A nanobody against a Pedobacter carboxypeptidase family protein

The starting design was a nanobody of 117 residues, modelled with all three of its binding loops, the CDRs, against a carboxypeptidase family protein from Pedobacter. It sat mainly on the target's strands and reached into the neighbouring loops. The structures described here, and every gain, loss or tie in binding, are computational estimates rather than measurements.

The target sequence, which may be one domain of the protein, was: MKKLSIQFLAAVGLMAGLFAFQSAKDGAIQGTVVPAEGASVVMAISGRDTVRAEINTGAFMLSKVKPGTYTVWFKGIAPYKDTSVEAVAVVEGSTTDVGAVKLLQ

The starting nanobody was: QVQLVESGGGLVQAGDSLRLSCAASGRDLDDYVMGWFRQAPGKERERVASILWFMDKTDYADSVKGRFTISRDNAKRTLYLQMNTLKPEDTAVYYCAAQDGNDWAYWGQGTQVTVSS

Co-folded model of the target and the binder:
């Protein structure tokens, strides 16, 4: 039981640390691409609001995303085409997971 | 690691045109949001124009709409600001910038534009 209490405190600390990266008014978008090497950059776009990240090993995180509705663009690496996910909703304090995005040829 | 270097600033008269250039090194610009900012003495830095490089989507401050045009040349890795019908209130240091993440993360050193009346 003592080890469980230590692990619980460490887990709470990790959760608090993770939330410290999100501002009070911002959200985030995460996901993966399939195949993992098929896209190099992801960008969330809503009018003038944009957030860019590089994709490494097929996973991505877009942080500090203002609440709103976004198109999420993926820059394909040949032979894969650019791809988008439409109507991605971002709300305060939440991470929206777009899941595994299948890249097309 | 994107490095940006502005050029093309100078002293001109009201009504003149001037074209600023921003040379990029390190990476291609085609998956960045790029912008021109300016800062007049005693004022806050303001965005003048921006372009979402791969989508050819541009945005302008109201004060420069119809007079300024942002453009790019991917082969030369260069961003441009064509400034027409210049006014004394356009006098400022002009900066090229690139967005990474949610921040304007890369900045040039600036180029001075002075418009005499």
């Amino acid at each position: 039981m003592k080890k469980l209490s230590i692990q619980f405190l460490a887990a709470v600390g990790l959760m608090a640390g993770l939330f410290a990266f999100q501002s009070a008014k911002d959200g985030a978008i995460q996901g993966t691409v399939v195949p993992a090497e098929g896209a190099s950059v992801v960008m969330a776009i809503s009018g003038r609001d944009t957030v860019r990240a590089e994709i490494n090993t097929g996973a991505f995180m877009l942080s500090k995303v203002k609440p709103g509705t976004y198109t999420v663009w993926f820059k394909g690496i040949a032979p894969y085409k650019d791809t988008s996910v439409e109507a991605v909703a971002v709300v305060e304090g939440s991470t929206t997971d777009v899941g595994a995005v299948k890249l097309l040829q | 690691q994107v490095q940006l270097v502005e050029s093309g600033g100078g002293l001109v008269q009201a009504g003149d045109s001037l074209r600023l250039s921003c040379a990029a090194s390190g990476r291609d610009l085609d998956d960045y949001v790029m912008g021109w900012f300016r800062q007049a003495p005693g004022k806050e830095r303001e965005r003048v124009a921006s372009i979402l490089w791969f989508m050819d989507k541009t945005d302008y401050a109201d004060s420069v709409k119809g007079r300024f045009t942002i453009s790019r040349d991917n082969a030369k890795r260069t961003l441009y600001l064509q400034m027409n019908t210049l006014k004394p209130e356009d006098t400022a240091v002009y900066y090229c910038a690139a967005q990474d993440g949610n921040d304007w993360a890369y900045w040039g050193q600036g180029t001075q534009v002075t418009v005499s009346s």

Residues are numbered sequentially along each chain, without an antibody numbering scheme. In CDR1, the binder's Arg27 formed a salt bridge with target Glu54, Asp30 and Asp31 paired with target Lys75, and Asp31 and Tyr32 both met target Arg52. The binder's Val33, together with Leu52, Phe54 and Met55 in CDR2, covered a largely hydrophobic patch made of target Met43, Ile45, Thr50 and Trp73. Nearby, binder Asp59 paired with target Arg48. CDR3, from Gln99 to Asn102, ran along the target strand from Thr50 to Arg52 and reached target Lys64. Each variant was made from the running best, initially this design, and compared with it.

The first variant was Phe54→Tyr, in CDR2, where the phenylalanine packed against target Met43 and Trp73. Prediction placed it below the running best. No reliable binding pose emerged, so there were no new contacts to inspect. Tyrosine differs only by a hydroxyl, and one possible reading is that this polar tip was poorly accommodated among hydrophobic neighbours.

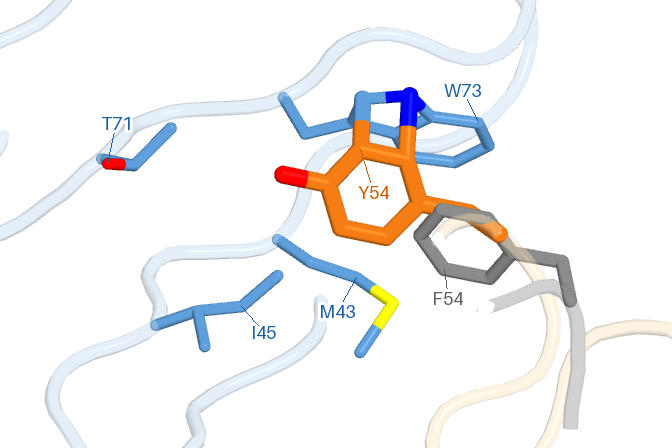
Phe54→Tyr beside target Met43, Ile45, Thr71 and Trp73, with the old side chain in gray, the new one in orange and the target's residues in blue. Here and below, any dashes link polar atoms that lie close in one sampled model; only those that persist from model to model count as bonds in the text.

Next door, Met55→Ile changed a binder residue that rested on target Trp73. Under this substitution, the predicted affinity moved upward, and the variant became the running best. Isoleucine kept the Trp73 contact, while the binder's Phe54 gained packing against target Phe74, Lys75 and Asp82. Binder Asp31 gave up its salt bridge to Arg52 and its packing on Lys75, though it still paired with that lysine's charge. The stiffer, branched side chain may have helped the loop settle with Phe54 more fully engaged.

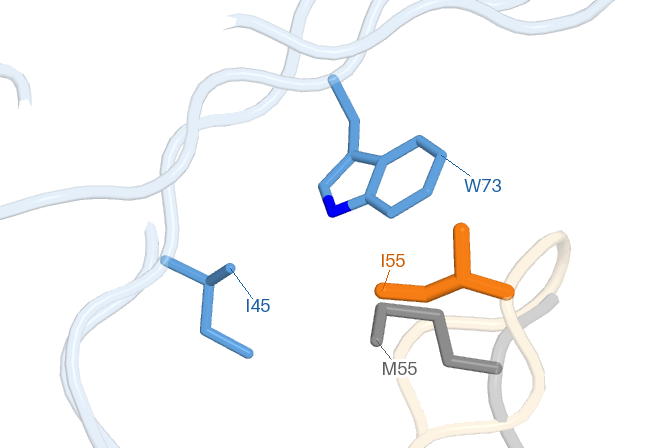
Met55→Ile with target Ile45 and Trp73.

With Ile55 in place, Val33→Ile lengthened a CDR1 side chain that lay against target Met43 and Thr50. This variant was predicted to bind the target better, and it was carried forward as the running best. The isoleucine touched the same target residues as the valine had. Its extra carbon probably filled the space between them more snugly while preserving the branched, nonpolar shape.

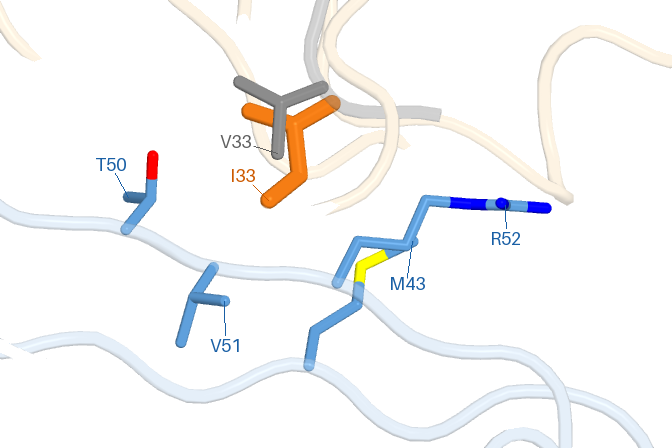
Val33→Ile with target Met43, Thr50, Val51 and Arg52.

Phe54→Gly removed the binder's ring that now lay against target Met43, Trp73, Phe74, Lys75 and Asp82. The computed verdict was a large impairment, and the model could not place the nanobody with confidence. Glycine offers no side chain to cover that surface and also makes a loop more flexible, either of which could have contributed.

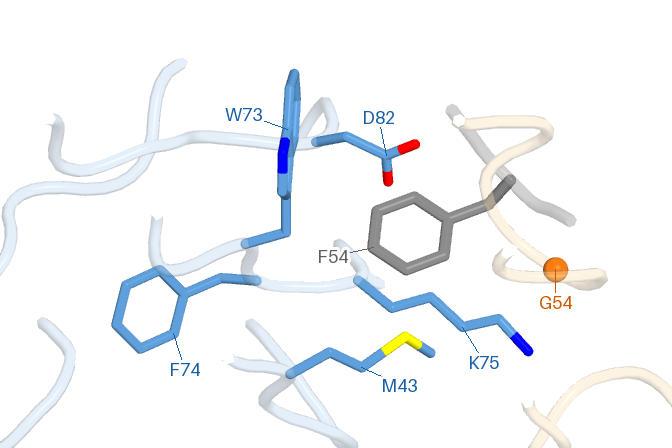
Phe54→Gly with target Met43, Trp73, Phe74, Lys75 and Asp82.

Ile33→Tyr put an aromatic ring where the binder's isoleucine touched target Met43 and Thr50. It ranked far below the running best in predicted binding. Tyrosine still reached Thr50 but lost Met43, and the binder's Phe54 lost its hold on Met43 too. The site apparently had room for the small step from valine to isoleucine, whereas a ring disturbed the packing shared by the two loops.

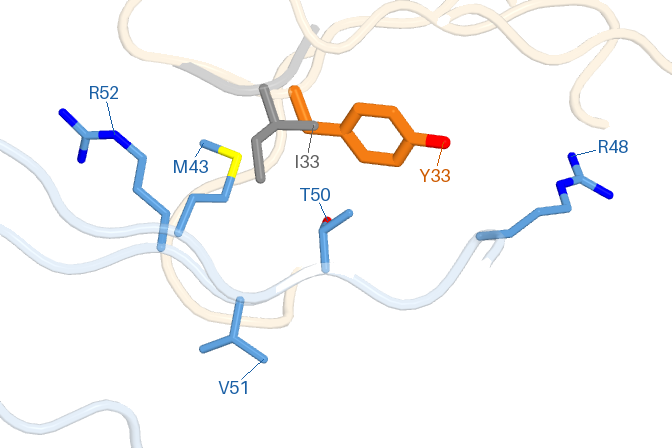
Ile33→Tyr with target Met43, Arg48, Thr50, Val51 and Arg52.

Phe54→Met put a flexible hydrophobic chain in place of the ring that spanned target Met43, Trp73 through Lys75, and Asp82. The modelled affinity fell sharply. Methionine held on to Met43 and Lys75 but no longer reached Trp73, Phe74 or Asp82. Over in CDR3, Asn102 gained packing on target Val51 and Gln99 lost packing on target Thr50. Hydrophobic character alone seemed insufficient at this position, where the broad, flat shape of the ring probably mattered.

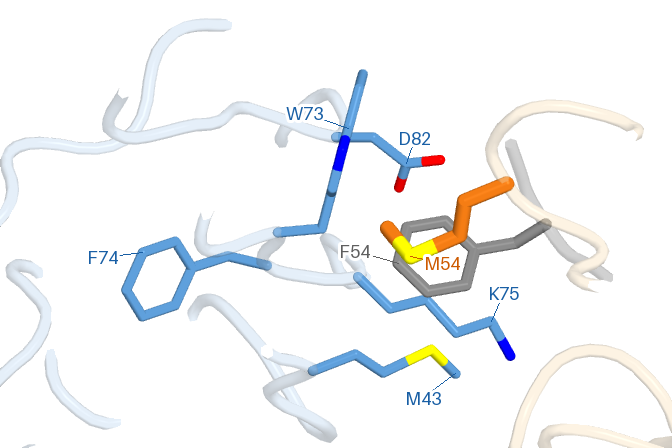
Phe54→Met with target Met43, Trp73, Phe74, Lys75 and Asp82.

Phe54→Tyr was then tried again, this time alongside Ile33 and Ile55, with the phenylalanine touching target Phe74, Lys75 and Asp82 as well as Met43 and Trp73. The variant was expected to bind much worse, and once more its pose was uncertain. The penalty was larger than in the starting design, perhaps because a more closely fitted ring left less freedom to accommodate a hydroxyl.

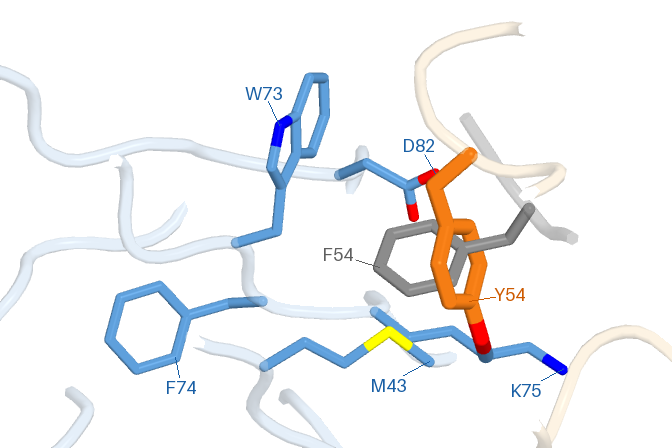
Phe54→Tyr in the design carrying Ile33 and Ile55, with target Met43, Trp73, Phe74, Lys75 and Asp82.

Back in CDR1, Tyr32→Asp replaced a ring that packed against target Arg52 with a short acidic side chain. For binding, the prediction was a severe loss, with no dependable model of the complex. An acid beside an arginine looks attractive on paper, but an aromatic face can lie along arginine's chain and flat charged end. Aspartate probably could not replace that packing, and it added charge next to the binder's own Asp30 and Asp31.

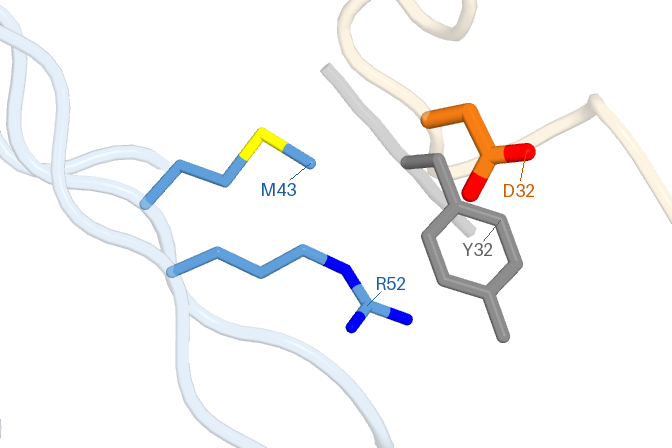
Tyr32→Asp with target Met43 and Arg52.

Asp31→Trp changed a binder residue that packed on target Val41, made a backbone hydrogen bond to target Arg52 and formed a salt bridge with target Lys75. The calculation put this variant well beneath the running best and left its position on the target unresolved. Tryptophan cannot supply the negative charge, and its bulk may have been hard to fit where the loop came so close to the target.

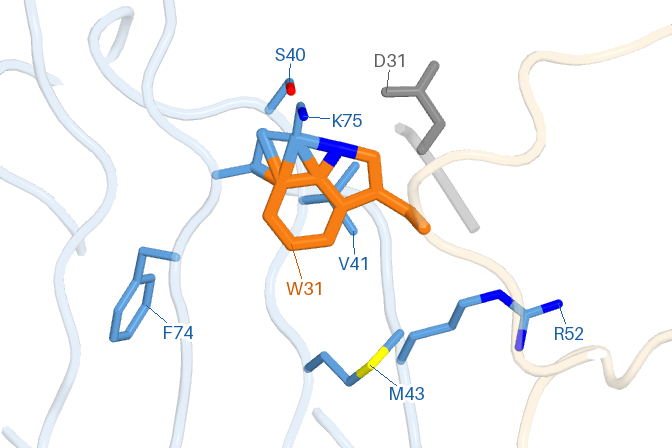
Asp31→Trp with target Ser40, Val41, Met43, Arg52, Phe74 and Lys75.

In CDR3, Gly101→Leu added a side chain to a residue whose backbone was hydrogen bonded to the backbone of target Arg52. Predicted affinity dropped steeply. Yet the hydrogen bond survived, the leucine packed on target Ala53, binder Tyr60 gained a backbone hydrogen bond to target Arg48, and binder Asn102 gained packing on target Val51. These contacts do not explain the loss. Glycine may have permitted a backbone shape that is strained in other residues.

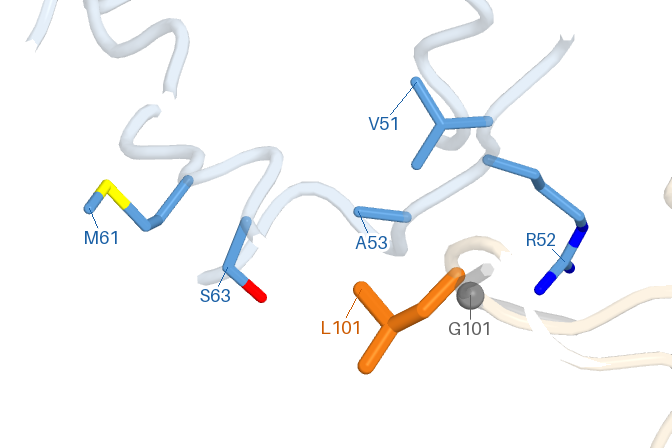
Gly101→Leu with target Val51, Arg52, Ala53, Met61 and Ser63.

Gly101→Arg brought a long, positively charged side chain to that same backbone contact with target Arg52. This variant was also predicted to bind far more weakly, and here no convincing pose was found. Repulsion from Arg52 might have contributed, but the uncharged leucine had fared badly too. The simpler inference is that the position needed glycine's small size or backbone freedom.

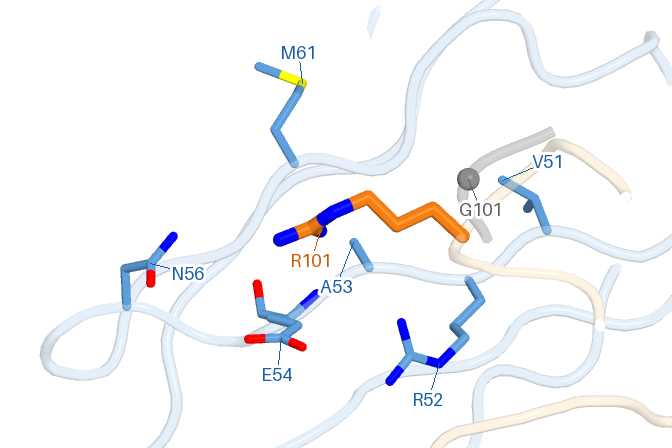
Gly101→Arg laid onto the earlier design's pose, with target Val51, Arg52, Ala53, Glu54, Asn56 and Met61.

One residue earlier, Asp100→Val exchanged the acid that formed a salt bridge with target Arg52 for a small hydrophobic group. The computed result was a major impairment, without a trustworthy pose. Since binder Asp31 had given up its own salt bridge to Arg52, this substitution probably left the arginine without a charged partner.

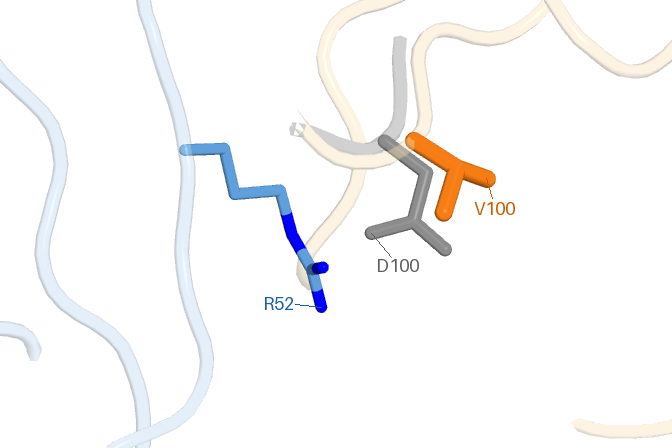
Asp100→Val with target Arg52.

Asp100→Lys reversed the charge on the binder's side of that salt bridge to target Arg52. Its predicted binding lay far below that of the running best, and the arrangement of the complex was again in doubt. Lysine would bring like charges together, but the result with neutral valine suggested that losing the acid was already costly.

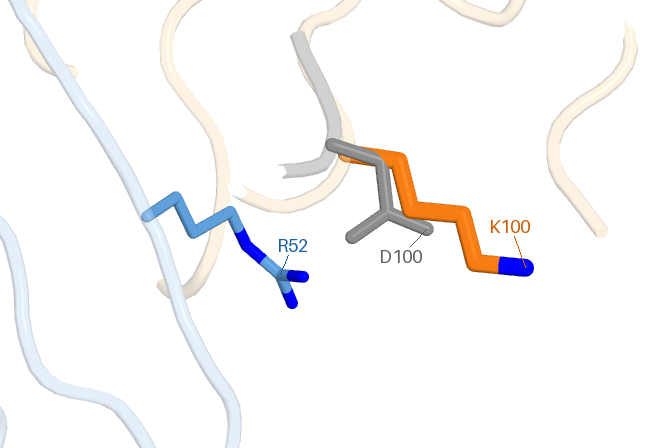
Asp100→Lys laid onto the earlier design's pose, with target Arg52.

Asp31→Tyr returned to the CDR1 aspartate that touched target Val41, hydrogen bonded to target Arg52 and paired with target Lys75. The expected affinity moved a long way downward, and the model settled on no clear binding mode. Tyrosine's hydroxyl can form hydrogen bonds but carries no charge. Taken with the tryptophan result, this pointed to a preference for a compact acid, although size and charge were not tested separately.

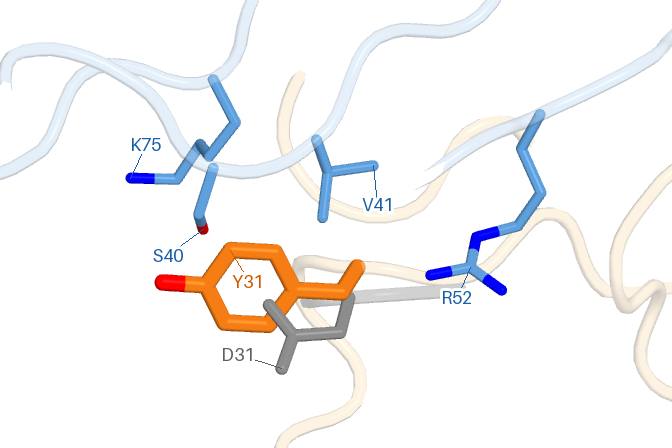
Asp31→Tyr with target Ser40, Val41, Arg52 and Lys75.

Asn102→Trp enlarged a CDR3 residue that packed on target Lys64 and hydrogen bonded to its backbone. The variant was modelled as a much poorer binder and could not be positioned reliably. Asparagine's short amide is well suited to meeting an exposed backbone, and the much larger indole probably could not reproduce that geometry.

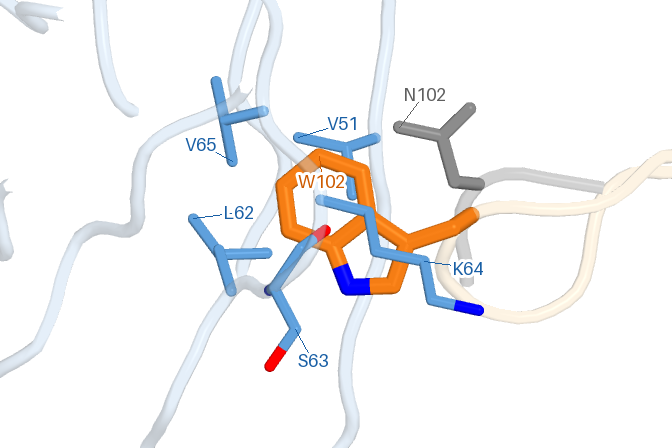
Asn102→Trp laid onto the earlier design's pose, with target Val51, Leu62, Ser63, Lys64 and Val65.

In CDR2, Leu52→Ile moved the branch point of a binder side chain that, in the running best, packed only on target Ile45. The predicted verdict was an improvement, and the variant became the new running best. Isoleucine retained Ile45 and also reached target Met43, a contact that leucine had made in the starting design. Because the two side chains are the same size, the gain most likely came from a better match of shape.

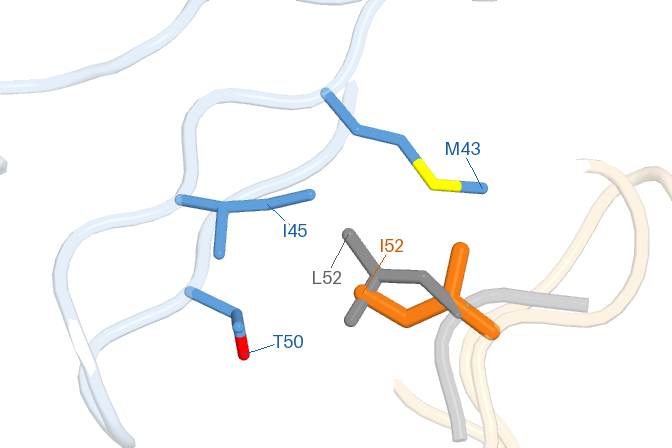
Leu52→Ile with target Met43, Ile45 and Thr50.

With Ile52 now included, Phe54→Val substituted a small branched side chain for the ring lying across target Met43, Trp73, Phe74, Lys75 and Asp82. The prediction ranked it far behind the running best, with no well-defined pose. Branched residues had suited binder positions 33, 52 and 55, but valine was presumably too short to span this surface. Like the other replacements at position 54, it supported a need for phenylalanine's particular flat, nonpolar shape.

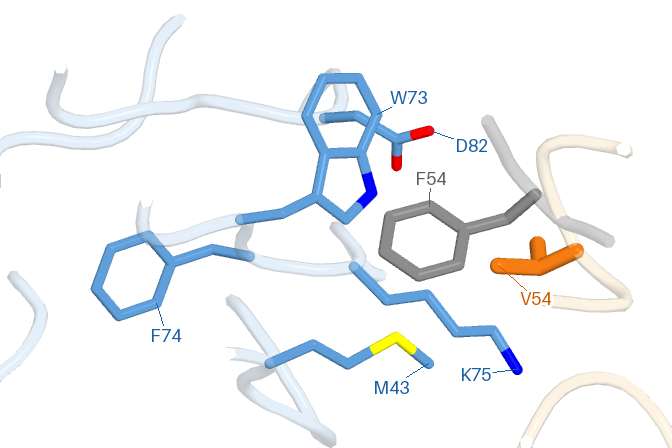
Phe54→Val with target Met43, Trp73, Phe74, Lys75 and Asp82.

Asp30→Arg reversed the charge of a CDR1 residue that by now packed against target Lys75 without forming a salt bridge. The computed affinity stayed about the same, so the running best kept its aspartate. The arginine only grazed Lys75. This position probably lay at the rim of the interface, where a long side chain could turn toward solvent while binder Asp31 supplied the lysine's charged partner.

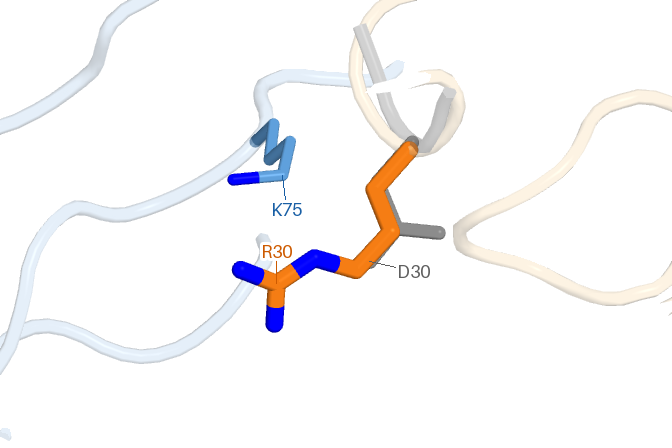
Asp30→Arg with target Lys75.

The best design overall therefore carried Met55→Ile, Val33→Ile and Leu52→Ile. It was predicted to bind far better than the starting nanobody, and its interface was modelled with confidence.

Its sequence was: QVQLVESGGGLVQAGDSLRLSCAASGRDLDDYIMGWFRQAPGKERERVASIIWFIDKTDYADSVKGRFTISRDNAKRTLYLQMNTLKPEDTAVYYCAAQDGNDWAYWGQGTQVTVSS

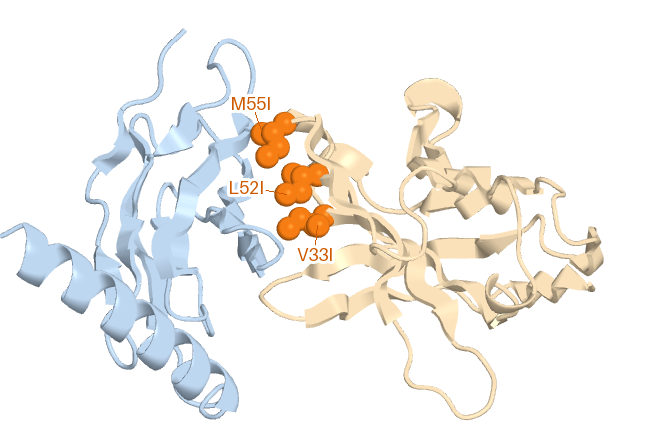
The final complex, with the target in pale blue, the binder in pale orange and the side chains that differ from the start as orange spheres.

For this target, the predictions favor a close hydrophobic fit over Met43, Ile45, Thr50 and Trp73. On the binder, that means isoleucine at positions 33, 52 and 55, and phenylalanine at 54, reaching on toward target Phe74, Lys75 and Asp82. Around that patch they favor a compact acid at 31 for target Lys75, and an aromatic ring at 32 and an acid at 100 for target Arg52. They also favor glycine at 101 against the backbone of Arg52 and a small amide at 102 for the backbone of target Lys64. Binder Arg27, Asp59 and Gln99 kept their polar contacts but were never varied, so their importance is untested, while position 30 tolerated a charge reversal.

The predictions argue against bulky rings at binder positions 31, 33 and 102, a side chain at 101, loss of the ring at 32 or the acid at 100, and even a close relative of phenylalanine at 54. Every computed gain came from a small adjustment in the shape of a hydrophobic side chain that already touched the target.